# Mutating a minibinder against the pEK499-p136 HEPN domain-containing protein

The target was the pEK499-p136 HEPN domain-containing protein of Acetobacter nitrogenifigens, or possibly one domain of it.

Target sequence: MADAYPNAKGRALIFPRAMCLMTAVDLLAKMYDGKDEDKRAGDRFKDFIKFALPTEIYGEDIGATIYEFRNALHHSYQMPVPKSNGKGMQRFFSLIYEVDNHKVSTDLGSKILINFPALHKACEVGFESFKKRLETTNLLSTRQGFEEMFSKYGWMSIG

Starting minibinder: SPPSLKFKFPPADDDDEDADEIIEEAAEFLEQLMEEAPDGEDIPELVEAAAANFLRRLAKKRGVVDNVDEAIIKFLEALLRLIR

A model of the two together, with the target as the first chain:
């Protein structure tokens, strides 16, 4: 919470914005995978990130880190990092807002910082990679799967 | 489980709608969502429901399924721009 600003709408709402951002990546991953299968949610998320983000800029493990952050957002406001091999005390993600910091994540040992502007930029890069993929790929099966996935919202009087 | 009913979408069947109006409504919905929804696990379902609503409305404009990619891309572009 070090970078939350009480008087800025966007900065004061950083947690809902991060959730929306992760949902945008969830949607991109579904379209990239071509299926909405619950068993593949984590794998398709990480597969999309591996396709979409250059590893020389973001690192080999960035997809796993972002996916763990996405899950931590849904778990609690404390945002727990999954423990590895019982390595001591529980660590937590901390969502920060540092415009000049281009690293998506910074591991401080006791916590992992996730920098929202850098995360948002990474998602924009992924979106552009996806659009470029569309120029060369027939996504008819993705469109049909996407429509089936959203049929469950018909009872909300959406369409 | 069903999404929260506090966020309601406009009717999808207005014959005079154009794509720009539909995208503008998506942006307004996302702005409202960001202002009101800090505590729920409803955000992913609401964003997906909004995408479905706008997809169905764009697809109904003369039954052109080929507009689905454009609708999805415009929705995600609006989402990413608004989240900044």
């Amino acid at each position: 919470m070090a970078d939350a600003y009480p008087n800025a709408k966007g900065r004061a709402l950083i947690f809902p914005r991060a959730m929306c951002l992760m949902t945008a990546v969830d949607l991109l991953a579904k379209m990239y995978d071509g299926k909405d299968e619950d068993k593949r949610a984590g794998d398709r998320f990480k597969d999309f990130i591996k396709f979409a983000l250059p590893t020389e800029i973001y690192g080999e493990d960035i997809g796993a880190t972002i996916y763990e952050f996405r899950n931590a957002l849904h778990h609690s406001y404390q945002m727990p990092v999954p423990k590895s091999n019982g390595k001591g005390m529980q660590r937590f993600f901390s969502l920060i807002y540092e415009v000049d910091n281009h690293k998506v994540s910074t591991d401080l040992g006791s916590k992992i910082l996730i920098n929202f502007p850098a995360l948002h930029k990474a998602c924009e890069v992924g979106f552009e990679s996806f659009k470029k993929r569309l120029e060369t790929t027939n996504l008819l099966s993705t469109r049909q799967g996407f429509e089936e996935m959203f049929s469950k919202y018909g009872w909300m009087s959406i369409g | 489980s069903p999404p929260s009913l506090k966020f309601k979408f406009p009717p999808a069947d207005d014959d005079d709608e154009d794509a720009d109006e539909i995208i503008e409504e998506a942006a307004e919905f996302l702005e409202q969502l960001m202002e009101e929804a800090p505590d729920g696990e409803d955000i992913p379902e609401l964003v997906e429901a909004a995408a479905a609503n706008f997809l169905r409305r764009l697809a109904k404009k003369r039954g052109v399924v080929d507009n689905v990619d454009e609708a999805i891309i415009k929705f995600l572009e609006a989402l990413l721009r608004l989240i900044r």

All structures and binding outcomes here were predicted by computer, and none was measured.

## 1. E77L

Binder E77, in helix 3, lay against the target's F127. With leucine there, the design ranked worse, and the starting sequence remained the working design. The model could not place the mutant reliably, so contacts offered no explanation.

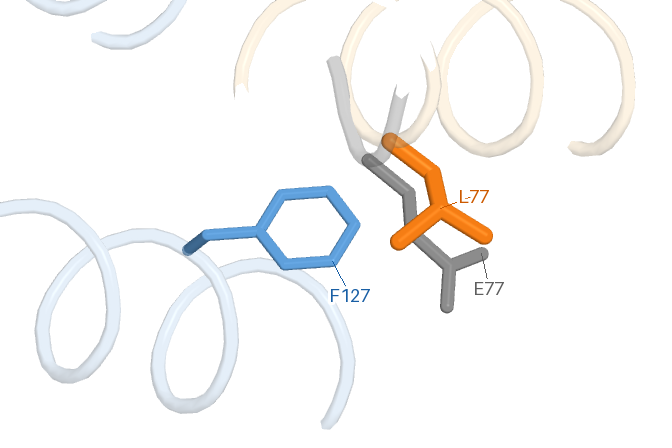
E77L beside target F127, with the old side chain in gray, the new one in orange and target residues in blue. Each close-up shows one of several predicted models, with close polar atoms joined by dashes; a bond that most other predictions lack is treated as absent in the text.

## 2. P44A+L80F+I83T

In binder helix 2, P44 touched target H74. In helix 3, L80 met target F127 and hydrogen-bonded to H120 through its backbone, while I83 contacted R17, C20, L21, F116 and H120.

Predicted affinity rose sharply, and this mutant became the working design. F80 kept the backbone bond and spread across target L21, A24, L28, H120, C123, E124 and F127. T83 retained R17 and C20 and hydrogen-bonded to H120, whereas A44 only grazed the target. Binder E77 also gained a salt bridge to target K131. Fuller filling of a largely hydrophobic pocket by F80 was a plausible cause, though no mutation was tested alone.

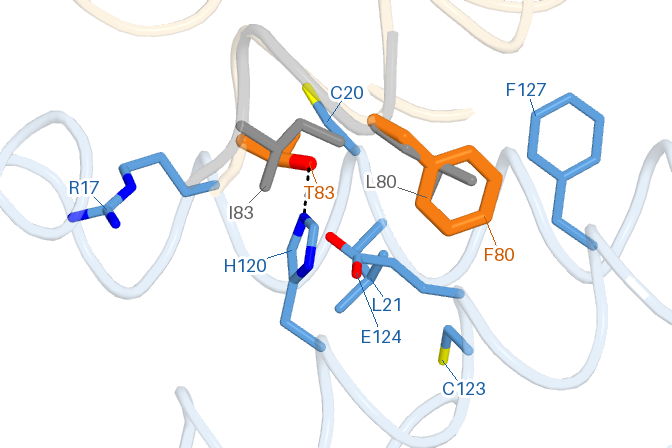
L80F and I83T with target R17, C20, L21, H120, C123, E124 and F127.

## 3. I43Y+R84P

Binder I43, in helix 2, rested on target P16, M19 and C20. The C-terminal R84 lay against target H120, made backbone hydrogen bonds to R17 and H120, and formed a salt bridge with E124.

The model judged this mutant far less likely to bind, and it was dropped. No dependable complex emerged. Tyrosine may have been too bulky, and proline lacks both arginine's charge and a backbone NH, but neither explanation could be checked.

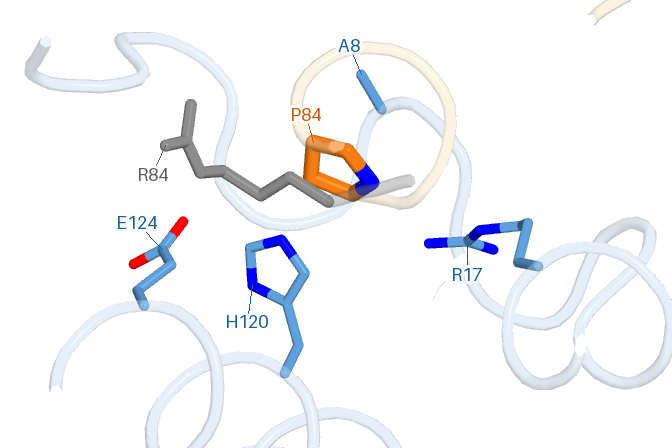
R84P with target A8, R17, H120 and E124.

## 4. L55Y+T83L

L55, in binder helix 2, sat against target F146 and F150. Binder T83 touched target R17 and C20 and hydrogen-bonded to H120.

The pair was computed to be unfavorable and was not kept. Y55 reached only F150. L83 picked up L21 but lost the bond to H120, and binder F80 slipped away from target L28 and H120. Either the missing F146 contact or the disturbance around H120 could have been responsible.

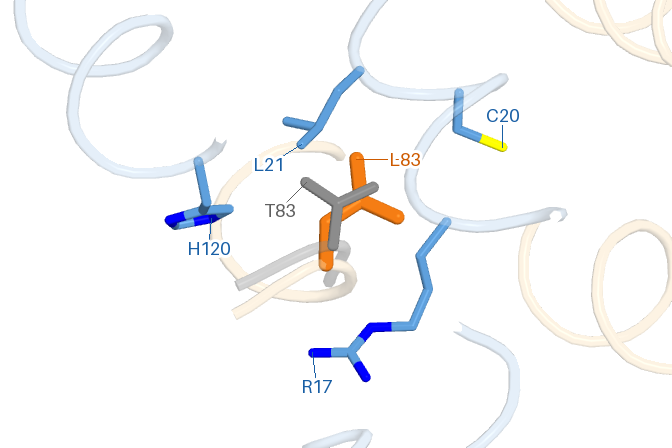
T83L with target R17, C20, L21 and H120.

## 5. D69S+R84M

Binder D69, in helix 3, touched target L134 and formed a salt bridge with R143. Binder R84 made its own with target E124.

This mutant was predicted to bind much more weakly, leaving the working design unchanged. S69 only skimmed L134. M84 kept the backbone bonds and the H120 contact and reached target M1, but both salt bridges were gone. Their combined loss probably outweighed the added contact.

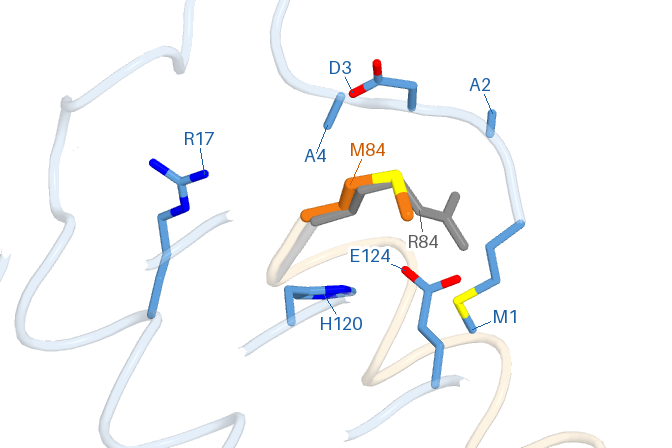
R84M with target R17, H120, E124 and the N-terminal residues M1 to A4.

## 6. F7Y+E48A

F7, in the binder's N-terminal loop, lay on target I158. Binder E48, in helix 2, paired with target K30 and leaned on Y153.

The result ranked far worse and was set aside. Y7 hardly reached I158, and A48 held no lasting contact. The binder shifted, losing contacts with target P16, C20 and H74. The K30 salt bridge may have helped hold helix 2 in place, although F7Y confounded that reading.

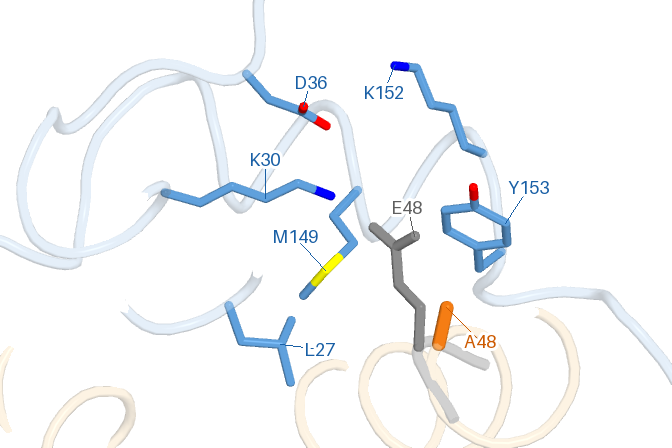
E48A with target L27, K30, D36, M149, K152 and Y153.

## 7. F7Y+V47A+A51G

Binder F7 contacted target I158. In helix 2, V47 rested on target T23, and A51 lightly touched L27 and F150.

Predicted affinity fell steeply, so none of these mutations was retained. Y7 and G51 had no persistent partners, and A47 scarcely met T23. Smaller side chains probably left gaps, and glycine tends to destabilize helices. F7Y had now appeared in two much poorer mutants, though never alone.

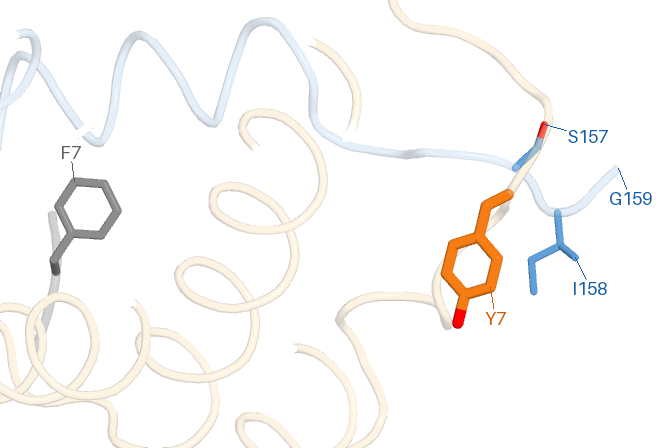
F7Y near target S157, I158 and G159, with the old binder overlaid on the new pose.

## 8. E41F

Binder E41, near the start of helix 2, lay against target H74, and their backbones shared a hydrogen bond.

By the model, the phenylalanine mutant was less likely to bind, and E41 stayed. F41 made no stable contact, and binder D69 lost target L134. The ring apparently found nothing to replace the interaction with H74.

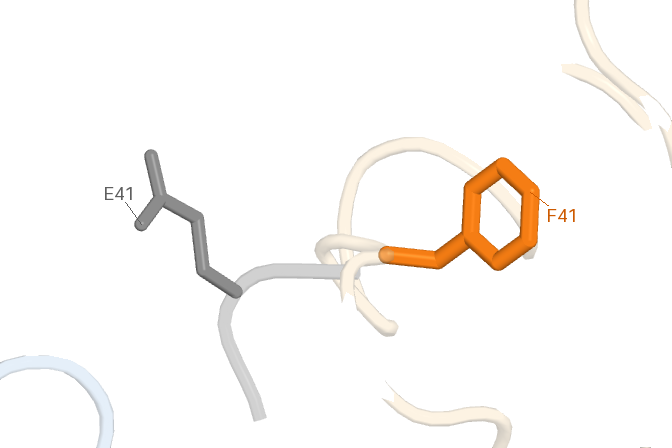
E41F, with the old binder overlaid on the new pose and no target residue near enough to draw.

## 9. V68F

V68, in binder helix 3, touched target F146. The phenylalanine mutant was predicted to bind more tightly and became the working design.

F68 kept F146 and extended to target R143 and I158. This single mutation suggested there was room for a larger hydrophobic group, with the ring suiting both an aromatic neighbor and the long arginine side chain.

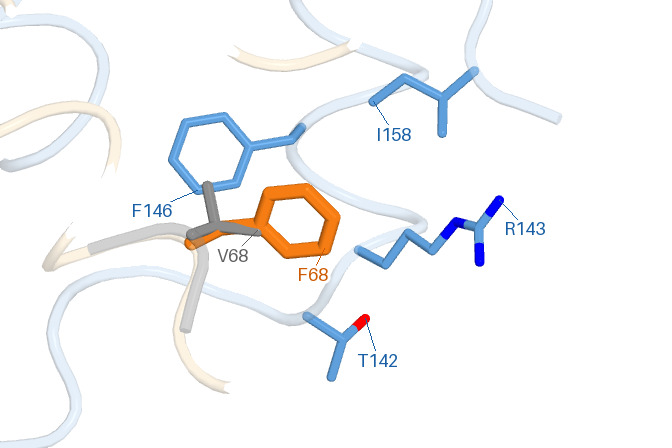
V68F with target T142, R143, F146 and I158.

## 10. A37S+E41D+L55K

Binder A37, in the loop before helix 2, contacted target P16. Binder E41 held target H74, and L55 lay against F146 and F150.

The combination ranked worse and was discarded. S37 only brushed L13 and P16. D41 hydrogen-bonded to H74, but the bond between the backbones was gone. K55 traded both aromatic partners for a salt bridge with target E147, which seemingly could not make up for the combined losses.

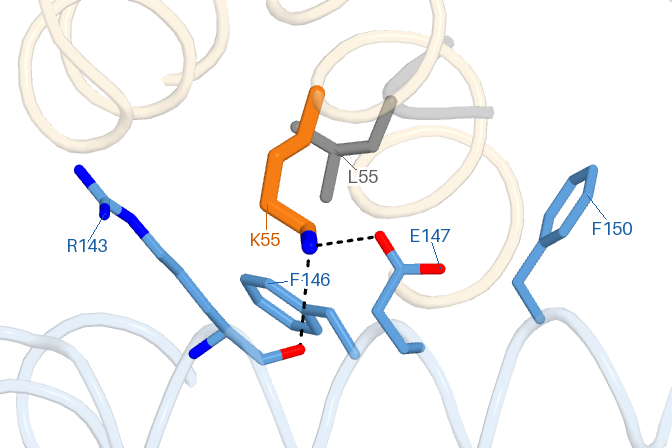
L55K with target R143, F146, E147 and F150.

## 11. E41G+R56E+L79M

In binder helix 2, E41 bonded to the backbone of target H74, and R56 lay along M156 and S157. L79, in helix 3, touched target A24.

These mutations were computed to be strongly unfavorable and were rejected. G41 made only glancing contact with H74, E56 likewise with target W155, and M79 still met A24. The losses at 41 and 56 were the likelier causes. Every replacement of E41 had cost the bond between the backbones.

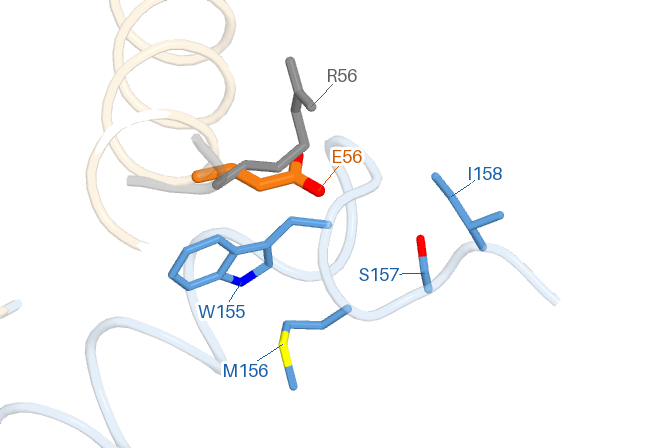
R56E with target W155, M156, S157 and I158.

## 12. G40N+F68L

Binder G40, at the start of helix 2, grazed target M19, L73 and H74. Binder F68 contacted target R143, F146 and I158.

Predicted affinity fell, and the working design stood. N40 nestled against M19, L73, H74 and Y77 and hydrogen-bonded to the L73 backbone. However, L68 lost I158, and binder I43 lost target C20. Giving up the ring may have cost more than asparagine added, consistent with the V68F result.

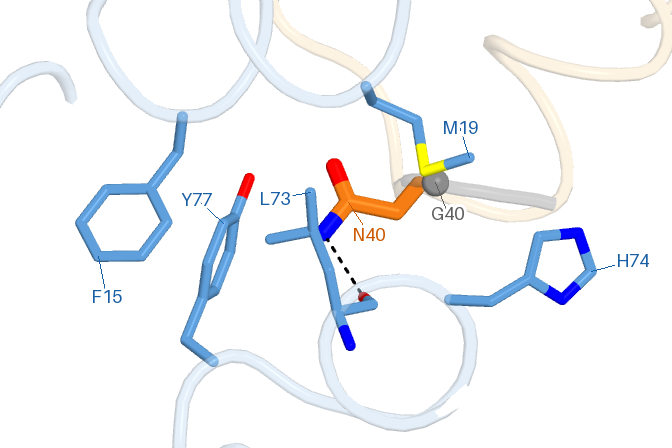
G40N with target F15, M19, L73, H74 and Y77.

## 13. V65D

V65, in the binder loop before helix 3, had no regular contact with the target. The aspartate mutant was predicted to bind more weakly and was not carried forward.

D65 had no regular contact either, so contacts did not explain the result. An effect on loop shape or repulsion from target E147 remained conjecture.

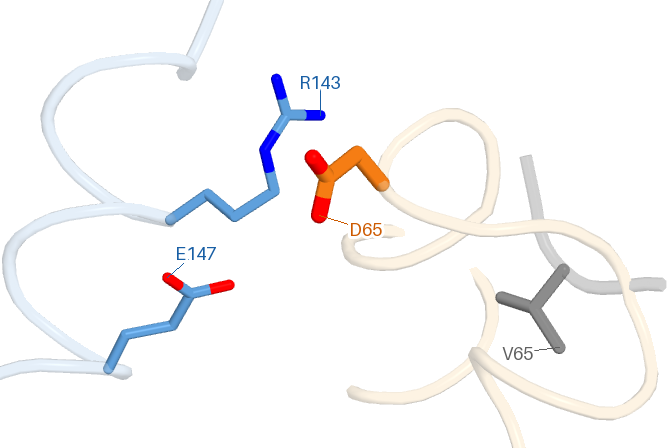
V65D near target R143 and E147, with the old binder overlaid on the new pose.

## 14. F9V+A44D+F80S

Binder F9, in the N-terminal loop, touched target M156, and A44 skimmed M19, T23 and H74. Binder F80 filled the pocket bounded by target L21, A24, L28 and F127.

The mutant ranked far worse and was abandoned. Its position on the target was too uncertain to read contacts from. Serine would be expected to leave the pocket largely empty, but the other mutations could also have contributed.

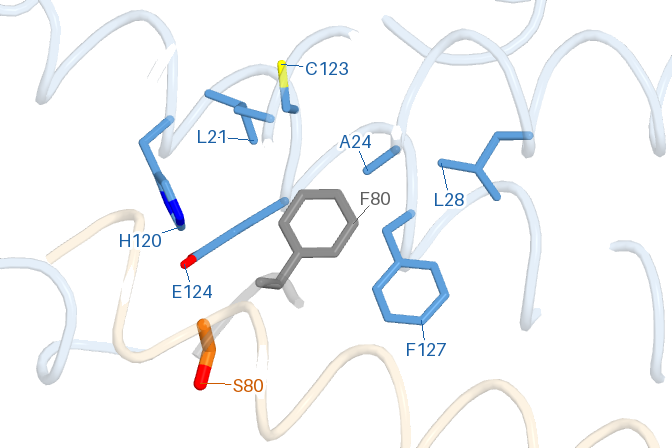
F80S with target L21, A24, L28, H120, C123, E124 and F127, the mutant overlaid on the earlier design's pose.

## 15. A44Y+A52Y

Both alanines lay in binder helix 2, A44 just reaching target M19, T23 and H74, and A52 sitting against F150 and Y153.

The model made binding much less likely with the tyrosines, so the alanines stayed. Y44 contacted T23 and H74, Y52 kept the same partners as alanine, and binder A37 lost target P16. The contacts explained little of so large a drop, though the rings may have crowded a closely fitting helix.

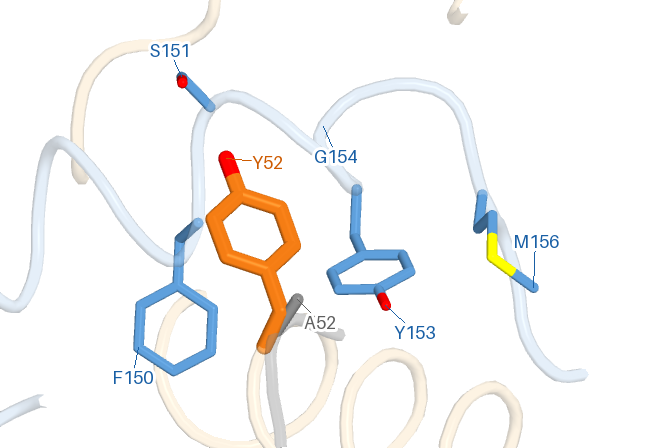
A52Y with target F150, S151, Y153, G154 and M156.

## 16. L55I+I73V

Binder L55, in helix 2, contacted target F146 and F150. Binder I73, in helix 3, contacted target K131 and L134.

Predicted affinity rose, and the mutant became the working design. I55 kept only F146 and V73 only K131, while binder R56 gained target F146 and T83 gained L21. These conservative changes may have let the helices settle better, but their effects were not separated, and T83 had also reached L21 in poorer mutants.

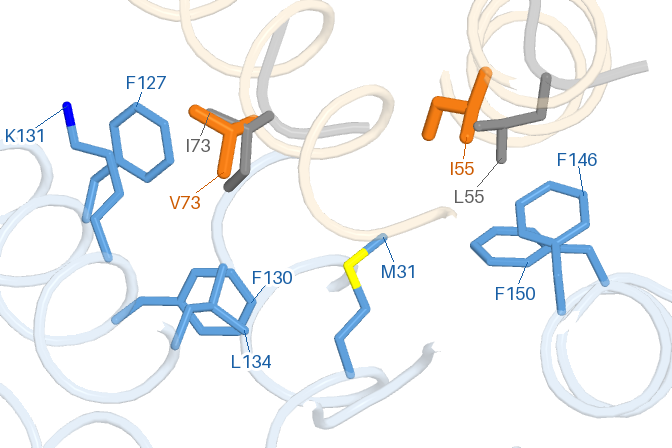
I73V and L55I with target M31, F127, F130, K131, L134, F146 and F150.

## The resulting design and what the target favored

The best design carried P44A+L55I+V68F+I73V+L80F+I83T. It ranked far better than the start, and its interface was modelled with confidence.

Final sequence: SPPSLKFKFPPADDDDEDADEIIEEAAEFLEQLMEEAPDGEDIAELVEAAAANFIRRLAKKRGVVDNFDEAIVKFLEALFRLTR

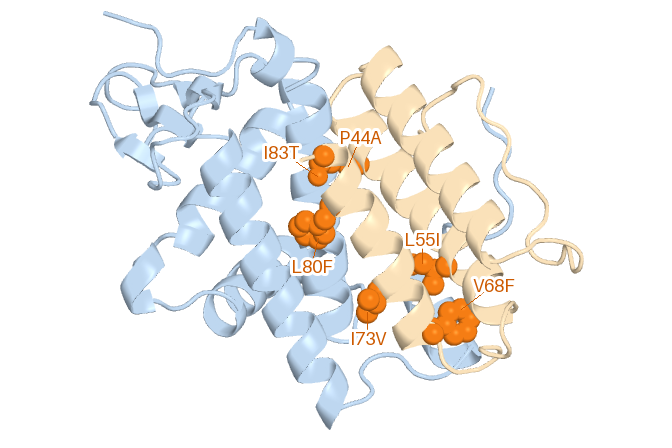
The final complex, with the target in pale blue, the binder in pale orange and side chains that differ from the start as orange spheres.

The predictions favored hydrophobic side chains matched to the available space. On binder helix 3, that meant phenylalanine at 68 against target R143 and F146, the only gain traced to a single mutation, and at 80 among target L21, A24, L28 and F127. Binder L76 and V73 lay between them. On helix 2, the favored binder had I43 on target P16, M19 and C20, V47 on T23, an aliphatic residue at 55 touching F146, and alanines at 44, 51 and 52.

Polar contacts surrounded this core. Binder E41 bonded to the backbone of target H74, and T83 to H120. Binder E48, R56, E77 and R84 formed salt bridges with target K30, E147, K131 and E124, respectively.

Single mutations argued against E41F, E77L and V65D. Combined mutations argued, less specifically, against removing salt bridges, shrinking F7's neighbor F9 or the side chains at 47, 68 and 80, and placing tyrosine at 7, 43, 44, 52 or 55. Overall, the predictions favored filling hydrophobic space while keeping the surrounding polar contacts intact.